Student: What does the starting design look like on its target? The binder is an antibody Fv, and the target is a cold-shock protein, or possibly one domain of it.

Target: MATGTVKWFNATKGFGFIQPDAGGADVFVHISAVERAGLRSLADGQKVSYEVEQDRRTGKSSAGNLQAI

Starting design: VH: QVQLQESGPGLVKPSETLSLTCSVSGGSVSDHSLTWIRQPPGKGLEWVGYIFNKRRTNYNPSLKSRITISVAPSKNHFSLELTSMTAADTAVYYCARVNYEDESGSYYWGQGTLVTVSS VL: DIVMTQSPVSLPVTPGEPASISCNSSQSLLHSGGVNDLDWYLQKPGQSPKLMIYLASNRDFGVPDRFSGSGSGTDFTLKISRVEAEDVGVYYCMQDKQGTMTFGPGTRVDIK

Folding the sequences together gives this model.
């Protein structure tokens, strides 16, 4: 379980990045993870909790199990 | 490597409907932003619209009433229909899919297909 | 609707000299997190557009470091420190903030 702040999100492209509260590299978030959380989109500066998962499309780390906090 | 290929008629009569298909290989249409862009000969790029998972669409307001974009996931295709074609719609039509493999959010573009509106 | 403008329309350059291209948006492209949602594309003759700079200032993979992007809010600049023959083409700025996509009208860079 990690927490962070949405750095930016672009719904046209279908992705964005979360800045982790703990520091380190920004975390990729796909719009499908946003929709699974029951959200239409993410706003800049929005606080979220998430888990780091492996993205099936890229094999890279991404945010999953999102919740607005 | 993701590749996109436009297909459809190169010539359309005025008032008829253009129907184009984009075939995607080396990647999926599902869970990706899928976009149509056009470029009249010698002119700049103009966005037509996009679709995501059949659910999220947005169309260029100047064309909105004439546009339908759809996805066929089972065939790994997506399509553009543009009704009531006029000479102003003569353009190279590109399909594009977002690339999530890097942080850039770039698009994989097709090679483009010229559509001429002529009687 | 966000209107994008570019200047100059045409930019003839001597190889080895610098080039500078401006892009202006009718609305701010700045996200509250400090990121500008502005991309630069190059369309070489007979080719599809290729991403050069994303999020105003980041070079895409494989783009030479003679290309740089700068600016924020509504005013953005693409610079080429020393133009090479392979840099010829039309440069477009593009925004896709808020669910729409618009391109600037393009700047043609040619060797004179």
């Amino acid at each position: 379980m990690a927490t962070g702040t949405v750095k930016w999100f672009n719904a046209t492209k279908g992705f964005g990045f979360i800045q982790p509260d703990a520091g380190g590299a920004d975390v990729f978030v796909h719009i499908s993870a946003v929709e699974r959380a029951g959200l239409r989109s993410l706003a800049d500066g929005q606080k979220v909790s998430y888990e780091v998962e492996q993205d099936r499309r890229t094999g890279k780390s991404s945010a999953g199990n999102l919740q607005a906090i | 490597q993701v590749q996109l290929q436009e297909s459809g008629p190169g010539l359309v009569k005025p008032s008829e409907t253009l129907s184009l298909t984009c075939s995607v290989s080396g990647g999926s249409v599902s869970d990706h932003s899928l976009t149509w862009i056009r470029q009249p000969p010698g002119k700049g790029l103009e966005w037509v619209g996009y679709i995501f998972n059949k659910r999220r669409t947005n169309y260029n307001p100047s064309l909105k009433s004439r546009i339908t974009i759809s996805v066929a996931p089972s065939k790994n295709h997506f399509s553009l229909e543009l009704t009531s074609m006029t000479a102003a719609d003569t353009a190279v039509y590109y399909c594009a899919r977002v690339n999530y493999e890097d942080e850039s959010g770039s698009y994989y573009w097709g090679q483009g297909t010229l559509v001429t509106v002529s009687s | 609707d966000i209107v994008m403008t570019q200047s100059p329309v045409s930019l003839p350059v001597t190889p080895g000299e610098p080039a500078s291209i401006s892009c202006n948006s009718s609305q701010s492209l700045l996200h509250s997190g400090g990121v500008n949602d502005l991309d630069w594309y190059l369309q070489k003759p007979g080719q599809s557009p290729k991403l050069m700079i994303y999020l105003a200032s980041n070079r895409d993979f494989g783009v030479p470091d003679r290309f740089s992007g700068s600016g924020s809010g509504t005013d953005f600049t693409l610079k080429i420190s020393r133009v090479e023959a392979e840099d010829v083409g039309v440069y477009y700025c593009m925004q896709d903030k808020q669910g729409t996509m618009t391109f600037g009208p393009g700047t043609r860079v040619d060797i004179k």

Tutor: All the structures and binding effects we discuss are computed, and none is measured. H: and L: mark the binder's heavy and light chains, and unprefixed residues are the target's. Numbering runs sequentially along each chain, not by an antibody scheme.

In CDR-H3, H:Tyr100 lies against Phe15, Phe28, His30 and Arg57, while H:Glu103 touches Phe17. CDR-H2 reaches the helix carrying Ile31 and Glu35, and CDR-L1 covers Trp8 and Asp44. Both chains meet around Thr12 and Lys13, the latter forming salt bridges with L:Asp39 and L:Asp96. Each round edits the incumbent, the best design so far.

Student: Quick question: does L:V35I make the binder bind the target better?

Tutor: No, predicted binding stays about the same. L:Val35 in CDR-L1 rests on Trp8, and the longer isoleucine also reaches Lys7. Elsewhere, H:Arg56 loses its hydrogen bond to the Arg40 backbone. The starting design remains the incumbent.

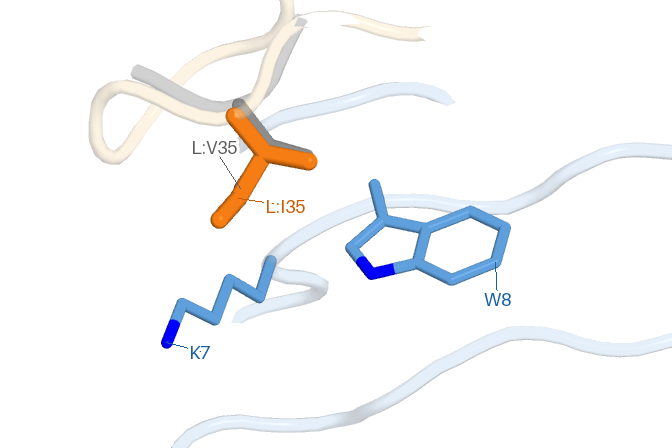
L:V35I beside Lys7 and Trp8, with the old side chain gray, the new one orange and target residues blue. These views use one predicted model apiece and draw its polar contacts as dashes; some don't hold up in repeat predictions, and the text doesn't count them.

Student: What happens to binding in the variant with H:Y107T, L:S32N and L:D37Y?

Tutor: It is predicted to fall sharply, so the edits are dropped. Beforehand, H:Tyr107 in CDR-H3 grazes Thr12 and Lys13, while in CDR-L1 the L:Ser32 backbone hydrogen-bonds to Asp44 and L:Asp37 to Asn10. The variant cannot be placed reliably on the target. A bulky tyrosine might disrupt the polar fit at Asn10, but no single edit can be blamed.

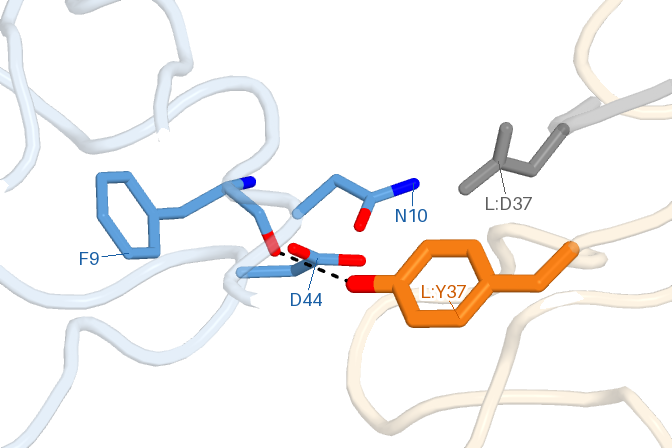
L:D37Y with Phe9, Asn10 and Asp44.

Student: Does H:L34A weaken binding?

Tutor: No, modelled binding looks unaffected. Neither leucine nor alanine at this CDR-H1 position keeps a lasting contact with the target, which may be why trimming it matters little. The incumbent stays.

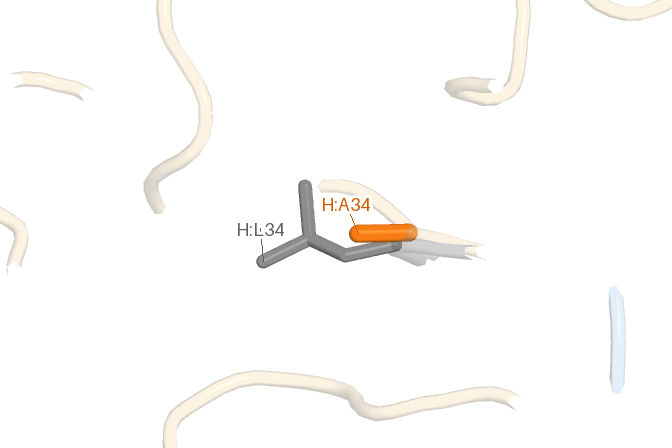
H:L34A, with no target residue near enough to draw.

Student: Does H:V98L improve binding?

Tutor: No, it is predicted to stay about level. H:Val98 in CDR-H3 sits against Lys13. Leucine keeps that contact and extends to Phe15, but H:Tyr100 loses its hydrogen bond to His30. Gain and loss may cancel, and the edit is not kept.

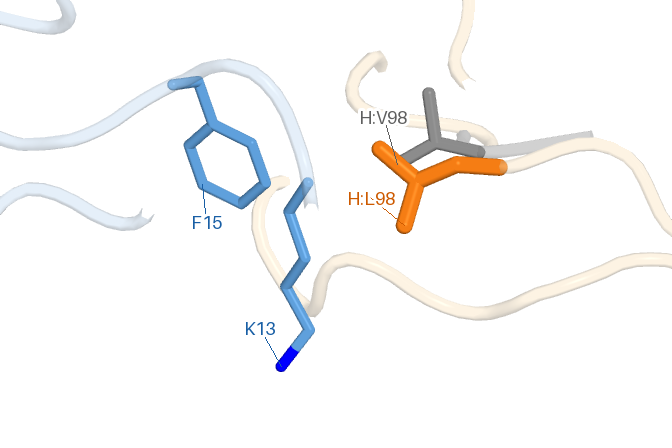
H:V98L with Lys13 and Phe15.

Student: What happens with H:N53S, H:R56F and H:E103Y together?

Tutor: Predicted binding goes up, and this becomes the incumbent. In CDR-H2, H:Ser53 hydrogen-bonds to Glu35, where asparagine had no stable contact. H:Phe56 lies against Ile31 and Glu35, giving up arginine's salt bridge to Glu35 and hydrogen bond to the Arg40 backbone, but also removing a positive charge near Arg40.

In CDR-H3, H:Tyr103 spreads across Phe17, Phe28 and Lys60, where glutamate met only Phe17. Elsewhere, H:Phe52 gains Ser32, and H:Gly105 loses its backbone hydrogen bond to Lys13. This round alone cannot divide the credit.

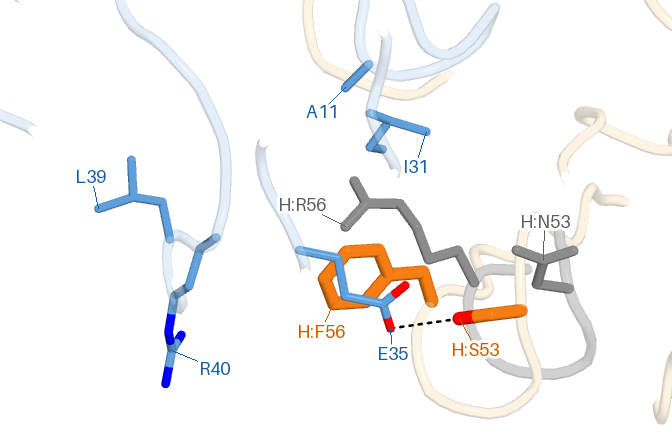
H:R56F and H:N53S with Ile31, Glu35, Leu39 and Arg40.

Student: Does H:Y103E weaken binding?

Tutor: Yes, by a large margin in the prediction, so tyrosine stays. Restoring glutamate keeps Phe17 but gives up Phe28 and Lys60. This isolates one of the previous edits and shows that it matters in the incumbent. An aromatic ring probably suits these phenylalanines better than a carboxylate, which is costly to shield from water.

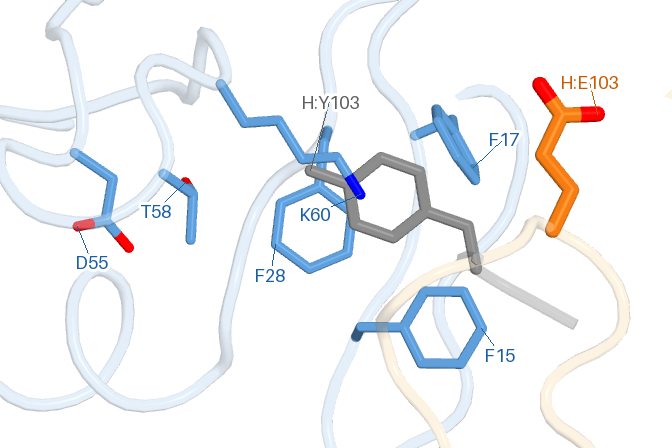
H:Y103E with Phe15, Phe17, Phe28 and Lys60.

Student: Does H:Y50L make it bind better?

Tutor: No, it is predicted to bind worse and is discarded. Either residue at this CDR-H2 position touches Thr12, so the differences lie elsewhere. H:Phe52 leaves His30 and Ser32, and H:Arg55 loses a salt bridge to Glu35, although backbone hydrogen bonds appear from H:Gly105 to Lys13 and L:Asp96 to Asn10. The tyrosine may help position its loop against the helix.

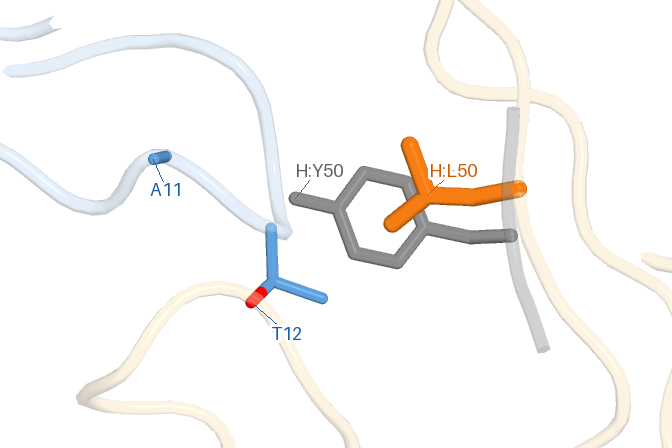
H:Y50L with Ala11 and Thr12.

Student: What happens to binding in the H:Y103P variant?

Tutor: It is expected to drop steeply, so the incumbent stands. Tyrosine's contacts with Phe17, Phe28 and Lys60 vanish, and proline makes no lasting replacement. H:Phe52 also loses Ser32, H:Phe56 loses Ile31, and L:Gly33 loses its backbone hydrogen bond with Lys7. Proline may distort CDR-H3, but since glutamate also fares badly, the missing ring is the likelier shared cause.

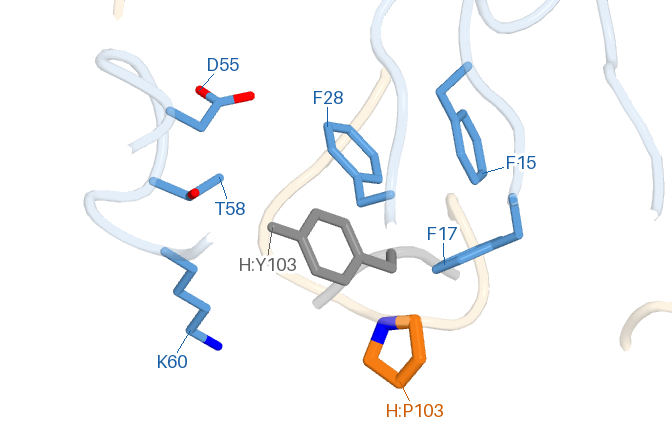
H:Y103P with Phe15, Phe17, Phe28 and Lys60.

Student: Does H:S33I weaken binding?

Tutor: No, it strengthens predicted binding and joins the incumbent. H:Ser33 in CDR-H1 hydrogen-bonds to the Thr12 backbone and touches Lys13. Isoleucine gives up that bond and nestles against Lys13 and Gly14, while H:Phe52 gains Glu35. Glycine has no side chain, so a larger nonpolar group plausibly fills the room beside it.

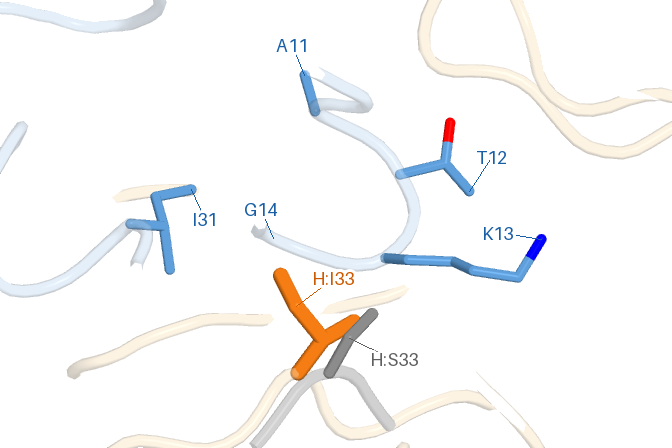
H:S33I with Thr12, Lys13 and Gly14.

Student: Is binding better with L:V35R?

Tutor: No, computed binding is far worse, and valine stays. Arginine still touches Trp8, but the backbone bond between L:Gly33 and Lys7 goes, and H:Phe56 loses Ile31 and Arg40. Since isoleucine is tolerated here, the trouble may be a long, positively charged side chain near Lys7.

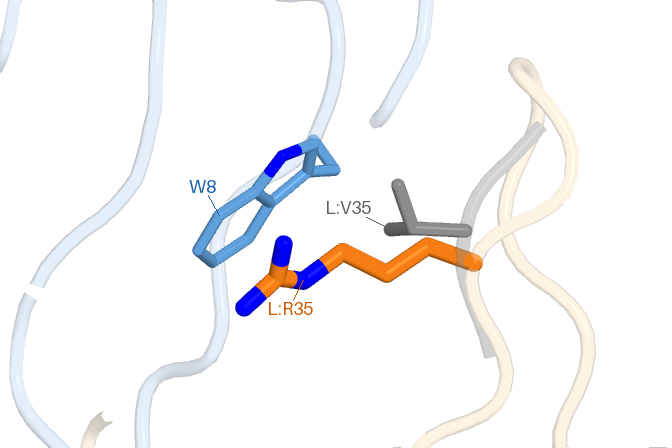
L:V35R with Trp8.

Student: What happens to binding with L:S32A?

Tutor: It likely stays put, going by the prediction. This CDR-L1 residue hydrogen-bonds to Asp44 through its backbone, so alanine keeps the bond, and it also leans on Asp44. H:Phe56 loses Ile31. The serine hydroxyl seems dispensable, but the incumbent is unchanged.

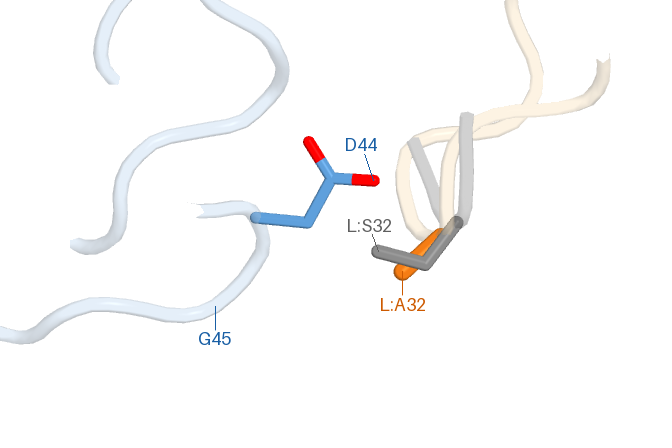
L:S32A with Asp44 and Gly45.

Student: Does H:F52T weaken binding?

Tutor: No, predicted binding looks unaffected. In CDR-H2, phenylalanine covers His30, Ile31, Ser32 and Glu35, whereas threonine touches only Glu35 and hydrogen-bonds to it. H:Lys54 also engages Glu35 and H:Ile33 reaches Ile31, while H:Phe56 loses Ile31 and L:Gly99 its backbone bond to Thr12. The new contacts may compensate for the ring. The edit is not carried forward.

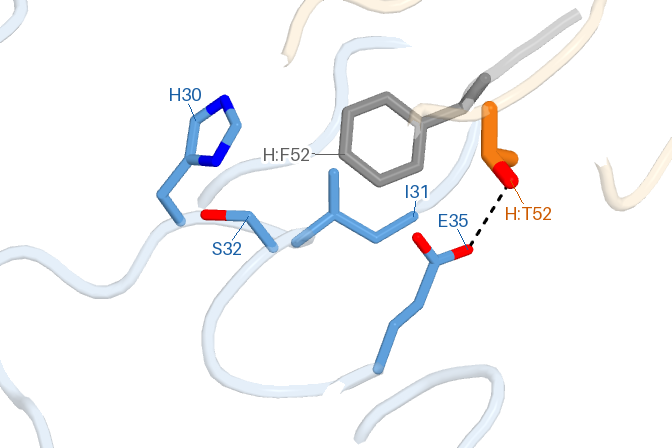
H:F52T with His30, Ile31, Ser32 and Glu35.

Student: Does H:T57K make the binder bind better?

Tutor: Yes, predicted binding goes up, making this the incumbent. The contacts do not explain it. H:Thr57 in CDR-H2 has a backbone hydrogen bond to Arg40, lysine has no persistent target contact, and H:Phe52 loses Glu35.

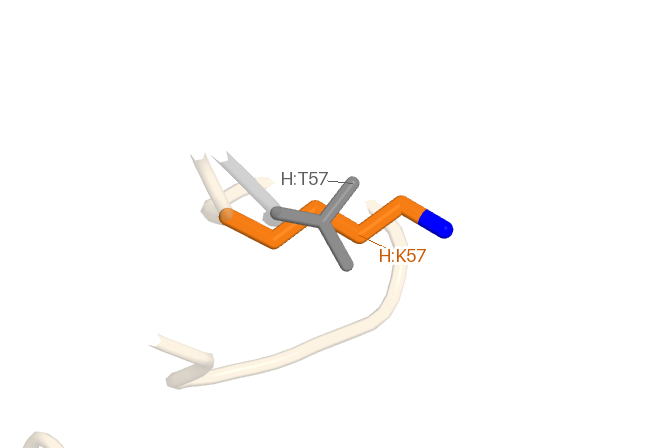
H:T57K, with no target residue near enough to draw.

Student: What happens to binding in the L:G33I variant?

Tutor: It is expected to hold about steady, and glycine stays. In CDR-L1, the backbone-to-backbone hydrogen bond with Lys7 gives way to isoleucine resting against that residue, and L:Asp37 loses its bond to Asn10. The added packing may just offset those losses.

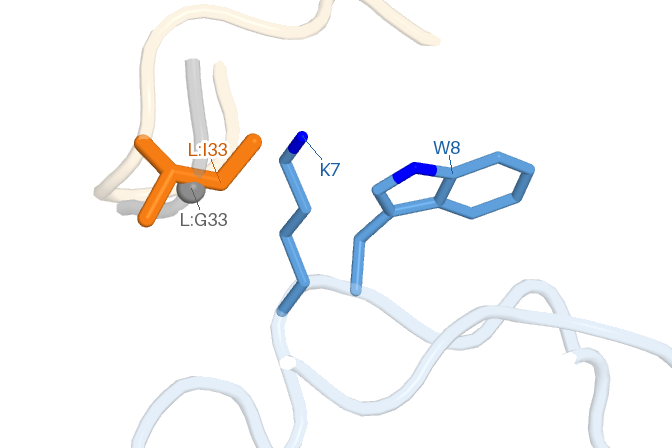
L:G33I with Lys7 and Trp8.

Student: Does L:D96F weaken binding?

Tutor: No, modelled binding is much the same. L:Asp96 in CDR-L3 hydrogen-bonds to Asn10 and Thr12 and pairs with the charge of Lys13. Phenylalanine instead lies against these residues, with a backbone bond to Asn10. H:Gly105 regains its bond to Lys13, but H:Ile33 loses Thr12 and Lys13, and L:Gly33 its bond with Lys7. Packing can apparently stand in for this salt bridge, though the incumbent keeps aspartate.

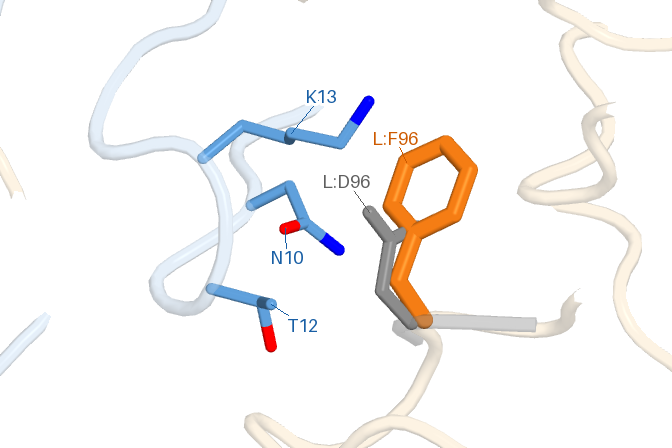
L:D96F with Asn10, Thr12 and Lys13.

Student: Which design is best overall?

Tutor: The one carrying H:S33I, H:N53S, H:R56F, H:T57K and H:E103Y. It is predicted to bind far better than the start, with a confidently modelled interface.

Final design: VH: QVQLQESGPGLVKPSETLSLTCSVSGGSVSDHILTWIRQPPGKGLEWVGYIFSKRFKNYNPSLKSRITISVAPSKNHFSLELTSMTAADTAVYYCARVNYEDYSGSYYWGQGTLVTVSS VL: DIVMTQSPVSLPVTPGEPASISCNSSQSLLHSGGVNDLDWYLQKPGQSPKLMIYLASNRDFGVPDRFSGSGSGTDFTLKISRVEAEDVGVYYCMQDKQGTMTFGPGTRVDIK

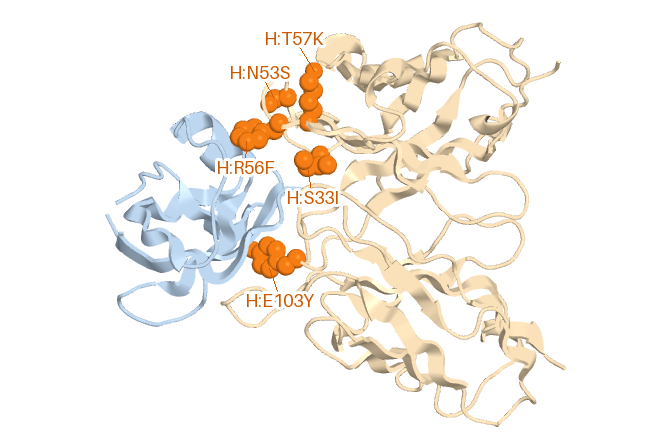
The whole final complex, with the target pale blue, the binder pale orange and side chains that differ from the start as orange spheres.

Student: So what does this target want from a binder?

Tutor: The predictions most clearly favor an aromatic ring on its phenylalanine patch: H:Tyr103 on Phe17 and Phe28, alongside the unedited H:Tyr100 on Phe15, Phe28 and His30. They also favor nonpolar H:Ile33 against Thr12, Lys13 and Gly14, tyrosine over leucine at H:50, and valine or isoleucine at L:35 on Trp8.

H:Ser53 and H:Phe56 meet the helix around Glu35, though neither is tested alone, and H:Lys57 is favored for reasons the contacts leave open. Light-chain aspartates hold Asn10 and Lys13, yet L:96 accepts phenylalanine, just as H:52 accepts threonine.

The predictions argue against glutamate or proline at H:103, arginine at L:35, and the combination of H:Y107T, L:S32N and L:D37Y. Extra packing that costs a hydrogen bond needs judging site by site: it improves predicted binding at H:33, but leaves it level at H:98 and L:33.